# Side-chain swaps in an antibody Fv against a FeoA-like protein

Target, a ferrous iron transporter FeoA-like domain-containing protein from Gammaproteobacteria: MRLAQCQNGQIAQITHLDGDVNMKMRLVNLGFHTNSVVELIMSRGNNLVVTVDGSRFALDKDIAELISVERLA

Starting Fv: VH: QVQLVQSGAEVKKPGASVKVSCKASGYTSIFSVFHWVRQAPGQGLEWMGRIEMFNGYTKYAPRLQDRVTMTRDTSTSTVYMELSSLRSEDTAVYYCARGELRTTGFAYWGQGTTVTVSS VL: DVVMTQSPLSLPVTLGQPASISCKSSQSPSFMMQIIELNWFQQRPGQSPRRLIYEDSNRDSGVPDRFSGSGSGTDFTLKISRVEAEDVGVYYCMQNQGNQYTFGQGTRLEIK

This is the structural model for those sequences.
Amino acid sequence: MRLAQCQNGQIAQITHLDGDVNMKMRLVNLGFHTNSVVELIMSRGNNLVVTVDGSRFALDKDIAELISVERLA
Amino acid sequence: QVQLVQSGAEVKKPGASVKVSCKASGYTSIFSVFHWVRQAPGQGLEWMGRIEMFNGYTKYAPRLQDRVTMTRDTSTSTVYMELSSLRSEDTAVYYCARGELRTTGFAYWGQGTTVTVSS
Amino acid sequence: DVVMTQSPLSLPVTLGQPASISCKSSQSPSFMMQIIELNWFQQRPGQSPRRLIYEDSNRDSGVPDRFSGSGSGTDFTLKISRVEAEDVGVYYCMQNQGNQYTFGQGTRLEIK
């Protein structure tokens, strides 16, 4: 499933990143790598607030669609 | 209720390695991220790196990445920091600290481990 | 590289008076999706650091309400409304950007 489809408070593990190499590298450098644990905090308009490795991010939904996850809790 | 208990003080010679442990007890989550921070005598805090308990993924400070290794044992809720090729300037108190996914880390700190590097 | 600059580095304060510590961060423009959050820590003499403030302004559990954090962007302030003897120690700001964590140099608070 995509990160944007998670519910508030859901913890998930990243399984795959789509997009071009530059976008993938930017995401990985911020902590969004395969097997990273992410929590969806809230969805707000066209943005998601998520945490990865103790850092908070406001992701555009278009960017969140590049991130495939598997639910953990 | 969360406690981080570190291994005892160490005295090492230049060129040796040291491995410090940090055991978490009380309420703890497999999604916890552990950090190592050191403080040389009379100096400020220096972040060394972090390790994720769940997947073992590490990120190190660039200044130390060639000499530091962090590992974890999920069955004992213990993390380890090993620093190799020790120099006199590595003399410091080494702290572990723990965070959670939702909040920035460093909510809980260990008692510190003094590592002295002298000839 | 993120640089965290604190001022003052030494802060003598009369007991019962307010104190204010400034922290300024440099920021990398390379990826702006991260919500940059400032943390404040206290280290009393001979003790481990203790988190006071997380996410800019939230007091950690057990932290007295005389401590407050404020600011945004690159400029942040820790305020103590009335300094008490137990407040002696060194105060550090800290921020992470791109999974790199940086502490300020520290501000030594002393009662004069």

The site centers on a target strand running from Ser55 to Leu59 and the preceding Asp53–Gly54 loop. Light-chain CDR-L1 pairs with this strand through backbone hydrogen bonds and reaches target Leu30 on a helix. The heavy chain covers a hydrophobic patch formed by target Ile11, Val37 and Leu72.

All structures and outcomes here come from computation, and none has been measured experimentally. Numbering is sequential along each chain, with no antibody scheme applied. Each variant is built on, and compared with, the best design so far, called the baseline.

## 1. Light-chain F31L + E55D + N99I + Y101V

The calculation strongly disfavors these swaps. In the baseline, Phe31 rests on target Leu30, Glu55 forms a salt bridge with target Arg56, and Asn99 and Tyr101 hydrogen-bond to target Asp53. The variant cannot be placed reliably, so its contacts are unknown.

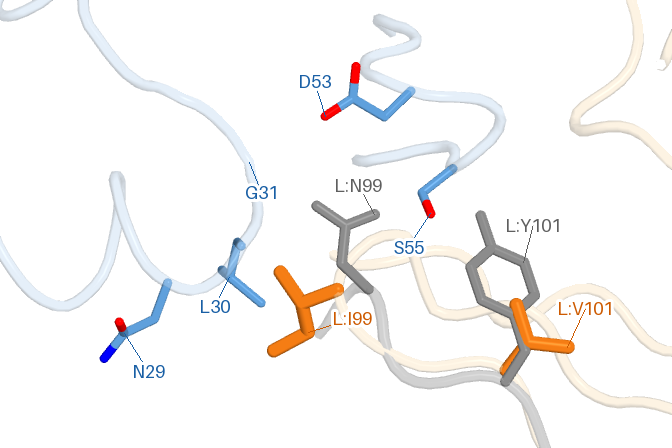
Light-chain N99I + Y101V overlaid on the baseline pose, with old side chains gray, new ones orange, and target residues including Leu30, Asp53 and Ser55 blue. Throughout, dashed lines are the polar contacts of just the one model drawn; only those that persist from model to model count as bonds in the text.

## 2. Heavy-chain N55S + light-chain G98T

This pair is predicted to destabilize the complex. Heavy-chain Asn55 hydrogen-bonds to the backbone of target Asn35, which the shorter serine only grazes. Light-chain position 98 makes no lasting contact either way, so the lost bond is a plausible, though unisolated, cause.

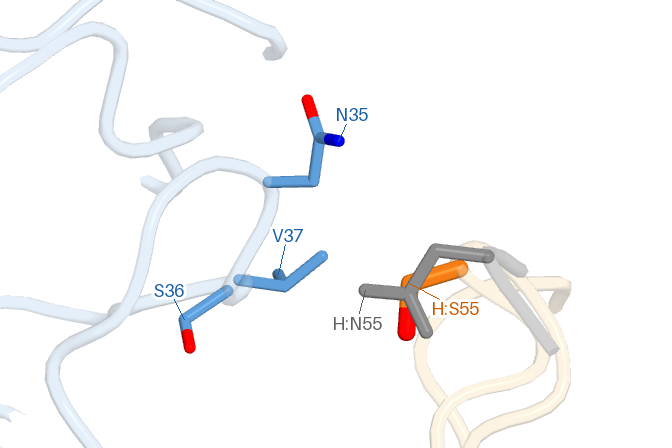
Heavy-chain N55S beside target Asn35, Ser36 and Val37.

## 3. Heavy-chain R102S + light-chain M33N

The variant is disfavored by the calculation. Heavy-chain Arg102 normally pairs with target Glu39 and lies against Ile41, while light-chain Met33 contacts target Leu59 and Ile63 and bonds to Ala58 backbone to backbone. Shorter, polar replacements could weaken either region, but no dependable pose shows which.

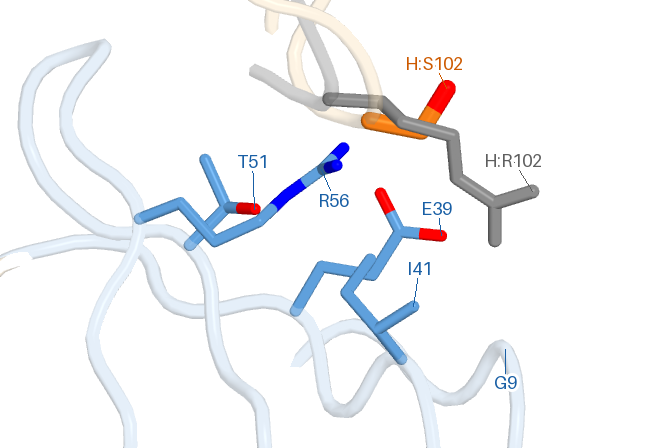
Heavy-chain R102S near target Glu39, Ile41 and Arg56.

## 4. Light-chain F31D

This swap is predicted to stabilize the complex and enters the baseline. Aspartate keeps the phenylalanine's contact with target Leu30 and adds a salt bridge to target Arg26, which light-chain Met33 now touches too. An acid probably suits this spot because it complements a positive charge that the ring leaves unused.

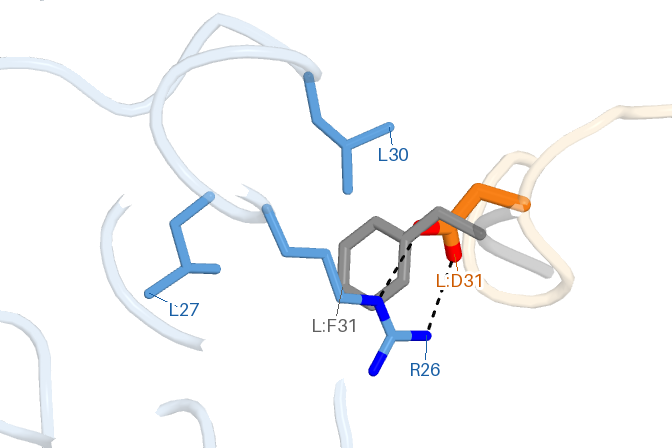
Light-chain F31D facing target Arg26, Leu27 and Leu30.

## 5. Light-chain M32P + Y101W

The calculation favors the pair, and both swaps carry forward. Met32 has no stable contact, whereas proline brushes target Arg26. Tyr101 only skims target Asp53 and Gly54 in the current baseline, and the larger tryptophan settles against Gly54. A stiffer CDR-L1 or fuller packing could each contribute.

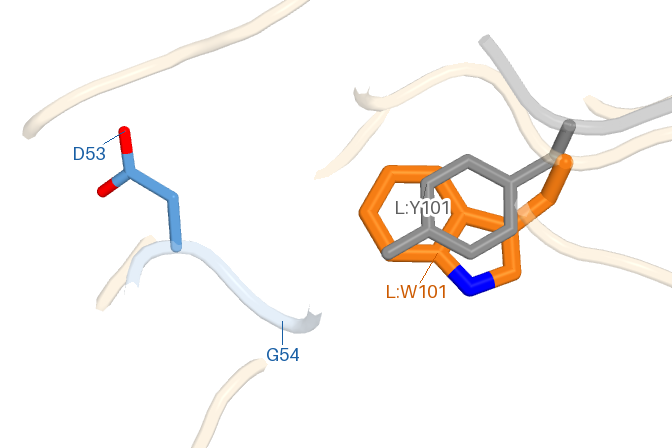
Light-chain Y101W next to target Asp53 and Gly54.

## 6. Heavy-chain R50N + R102H + light-chain D31S + E37K

A large destabilization is predicted. Heavy-chain Asn50 gives up the arginine's salt bridge to target Asp53, and His102 offers target Glu39 a hydrogen bond in place of an ion pair. Light-chain Ser31 loses the bridge to target Arg26, while Lys37, now matching target Arg56 in charge, leaves the interface. The combined loss of charge pairing is the likely cost.

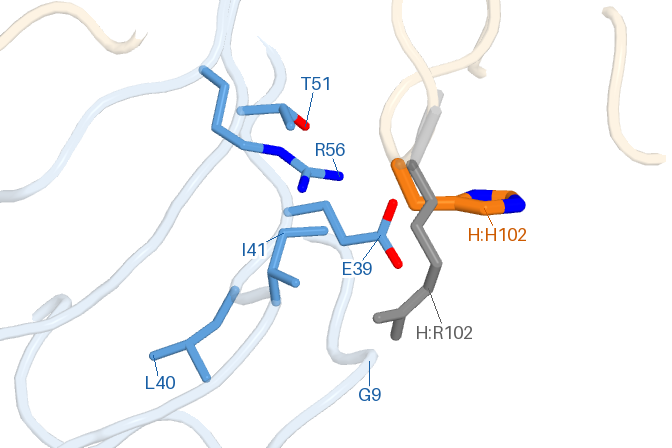
Heavy-chain R102H among target Glu39, Ile41 and Arg56.

## 7. Heavy-chain E52Y + F54G + light-chain I35V + N99S

This set is heavily disfavored by the calculation, and its pose is uncertain. Glycine deletes the heavy-chain ring that covers target Val37 and Leu72. On the light chain, valine trims a side chain lying along target Arg56 to Ala58, and serine shortens a partner of target Asp53. Any relief from removing heavy-chain Glu52, a like charge beside that aspartate, appears outweighed.

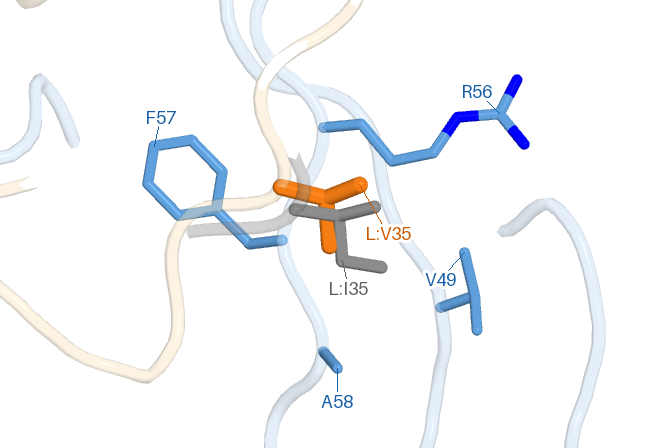
Light-chain I35V with target Val49, Arg56, Phe57 and Ala58.

## 8. Heavy-chain E52K + light-chain M33N + N99Q + Q100L

These swaps are predicted to destabilize the complex greatly. Heavy-chain Lys52 could in principle complement target Asp53, but no trustworthy pose emerges. The light chain again trades away Met33, which contacts target Arg26, Leu59 and Ile63, and also changes Asn99, bonded to target Asp53, and the noncontacting Gln100. M33N is a recurring suspect, though never tested alone.

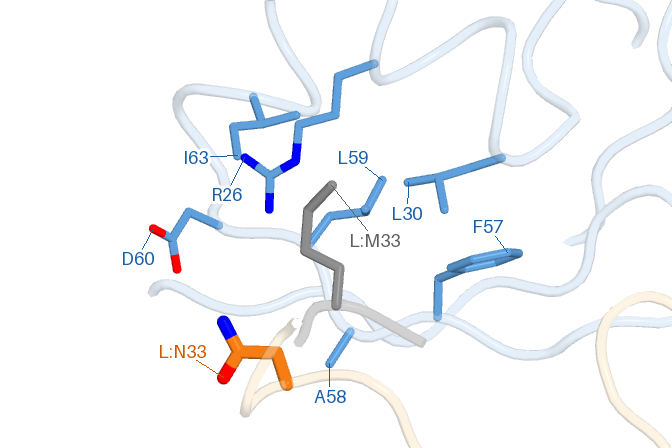
Light-chain M33N overlaid on the baseline pose near target Arg26, Ala58, Leu59 and Ile63.

## 9. Heavy-chain L101Y + light-chain I35D + E55Y + N96T

The calculation disfavors this variant by a wide margin. Light-chain Asp35 gains salt bridges to target Arg44 and Arg56 but loses the isoleucine's packing on Phe57 and Ala58. Light-chain Tyr55 forfeits a salt bridge to target Arg56, and Thr96 loses hydrogen bonds to target Gly54 and Ser55. Heavy-chain position 101 shifts from target Ile11 and Glu39 to Val37 and Thr51. The new ion pairs apparently cannot repay these losses.

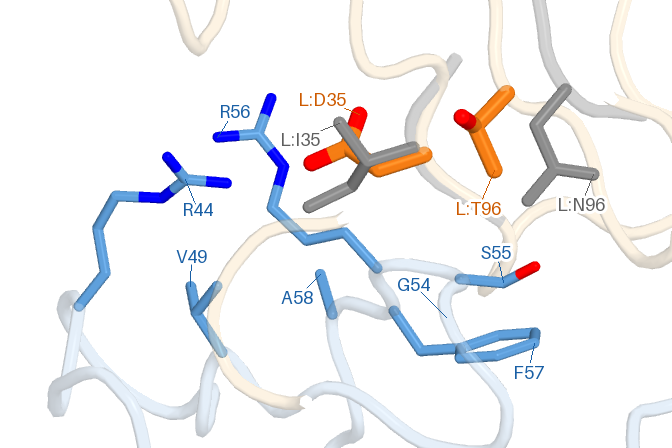
Light-chain I35D + N96T around target Arg44, Ser55, Arg56 and Phe57.

## 10. Heavy-chain T103S

Predicted stability is essentially unchanged, and the baseline keeps threonine. Thr103 scarcely reaches target Arg56 and serine makes no regular contact, so the methyl group seems to matter little.

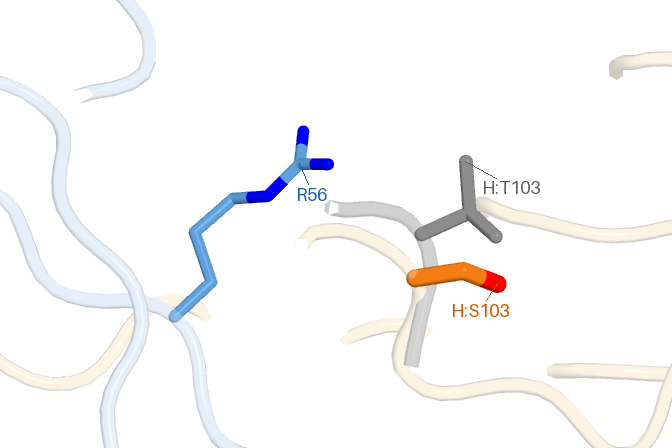
Heavy-chain T103S near target Arg56.

## 11. Heavy-chain G99R

Arginine here is disfavored by the calculation. It forms a salt bridge with target Glu39 where glycine has no consistent contact, so the contacts do not explain the result. CDR-H3 may need glycine's small size or flexibility.

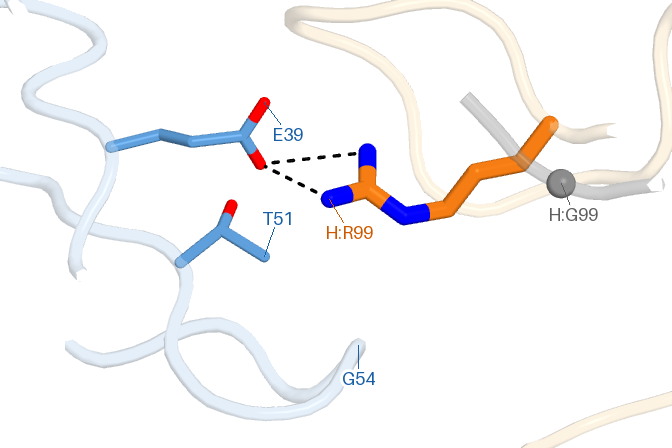
Heavy-chain G99R with target Glu39, Thr51 and Gly54.

## 12. Heavy-chain G99R + light-chain Q34E

Together these are predicted to destabilize the complex. Heavy-chain Arg99 again pairs with target Glu39 and also meets Gly54, while heavy-chain Arg102 loses target Ile41. Light-chain Glu34 lies on target Phe57 as glutamine does, and light-chain Ile35 gains target Val49. Since G99R is disfavored alone, it is the likelier burden.

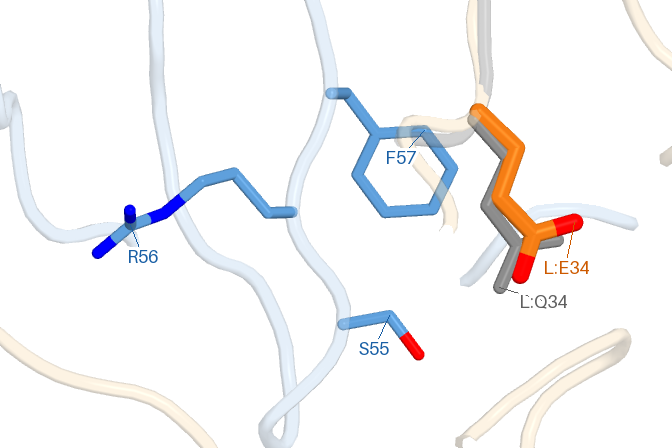
Light-chain Q34E beside target Ser55, Arg56 and Phe57.

## 13. Heavy-chain Y57F

The calculation is roughly indifferent, so tyrosine stays. Either ring sits against target His33 and Asn35, suggesting that the hydroxyl adds little in this baseline.

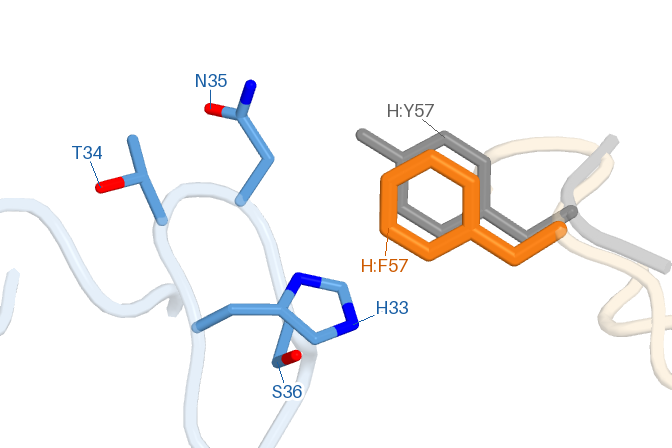
Heavy-chain Y57F alongside target His33, Thr34 and Asn35.

## 14. Light-chain N99H

This swap is computed to be about neutral and is not kept. Histidine exchanges a hydrogen bond to target Asp53 for one to the Leu30 backbone, and it nestles against target Leu30, Asp53 and Phe57. The added contact may simply offset the lost bond.

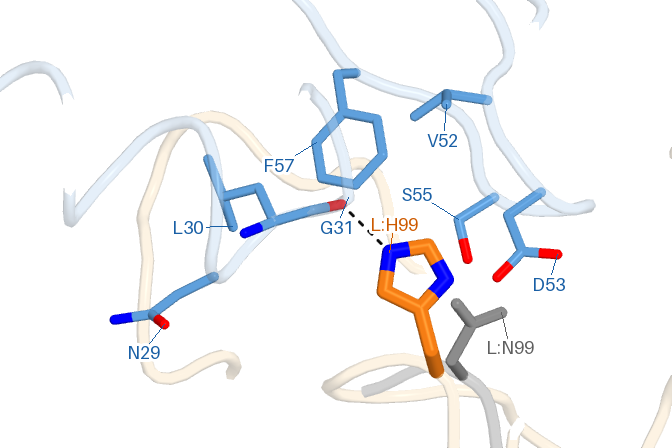
Light-chain N99H among target Leu30, Asp53 and Phe57.

## 15. Heavy-chain F31Y + E52S + R102S + light-chain Q34E

Favored by the calculation, this variant becomes the baseline. Heavy-chain Tyr31 adds target Val37 to its contacts with Ile11, Leu72 and Ala73, and light-chain Glu34 adds target Leu30. Heavy-chain Ser52 removes a negative charge beside target Asp53, which gains a hydrogen bond from heavy-chain Asn55 and packing from Val33 but loses its salt bridge with Arg50.

Heavy-chain Ser102 surrenders the bridge to target Glu39, so that pair is dispensable here, which adds to the suspicion of M33N in variant 3. Less repulsion and broader packing plausibly drive the gain, but no single swap can take the credit.

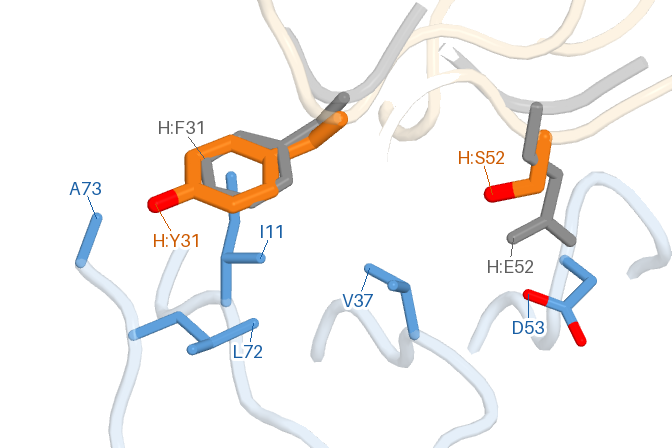
Heavy-chain F31Y + E52S with target Ile11, Val37, Asp53 and Leu72.

## 16. Heavy-chain Y31W + light-chain E34F

The pair is predicted to destabilize the complex sharply. Heavy-chain Trp31 keeps target Ile11 and Leu72 but loses Val37 and Ala73, perhaps because its bulkier ring fits poorly. Light-chain Phe34 retains target Leu30 and Phe57, though losing the glutamate's charge could also matter.

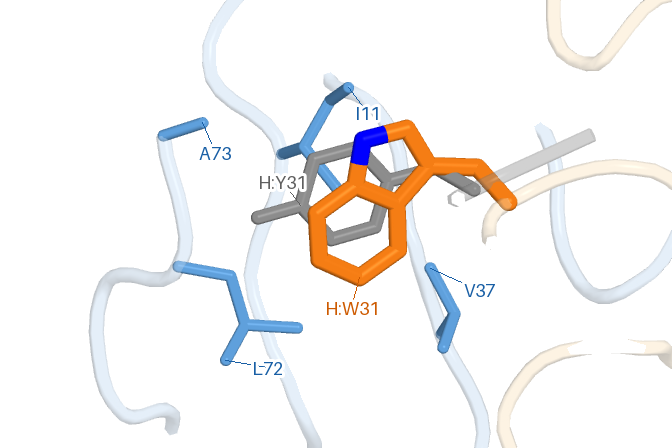
Heavy-chain Y31W near target Ile11, Val37, Leu72 and Ala73.

## The final design and what the target prefers

Variant 15 is the best overall, and the calculation strongly favors it over the start. It carries heavy-chain F31Y + E52S + R102S and light-chain F31D + M32P + Q34E + Y101W.

Final Fv: VH: QVQLVQSGAEVKKPGASVKVSCKASGYTSIYSVFHWVRQAPGQGLEWMGRISMFNGYTKYAPRLQDRVTMTRDTSTSTVYMELSSLRSEDTAVYYCARGELSTTGFAYWGQGTTVTVSS VL: DVVMTQSPLSLPVTLGQPASISCKSSQSPSDPMEIIELNWFQQRPGQSPRRLIYEDSNRDSGVPDRFSGSGSGTDFTLKISRVEAEDVGVYYCMQNQGNQWTFGQGTRLEIK

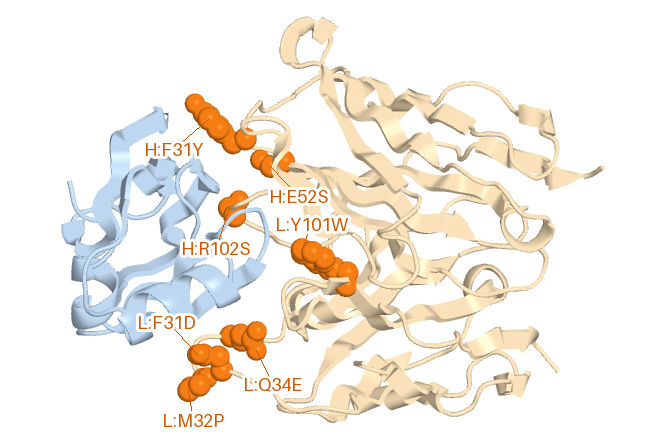
The final complex, with the target pale blue, the binder pale orange, and side chains that differ from the start as orange spheres.

The predictions favor a CDR-L1 that pairs with the target strand while laying hydrophobic Met33 and Ile35 across target Val49, Phe57, Leu59 and Ile63. They also favor light-chain acids facing target arginines: Asp31 at Arg26, the only gain isolated by a single swap, and Glu37 and Glu55 at Arg56. Polar light-chain Asn96 and Asn99 supply hydrogen bonds to target Ser55.

On the heavy chain, the favored design puts single aromatic rings at positions 31 and 54 over the hydrophobic patch, with Leu101 alongside. It keeps Asn55 for hydrogen bonding and places a small neutral residue at 52 near target Asp53.

The predictions argue against arginine at heavy-chain 99. Less certainly, because those swaps come in groups, they also argue against polar residues at light-chain 33 and 35, lysine at light-chain 37, tryptophan at heavy-chain 31 and glycine at heavy-chain 54. A new salt bridge appears most useful on this target when the existing packing survives.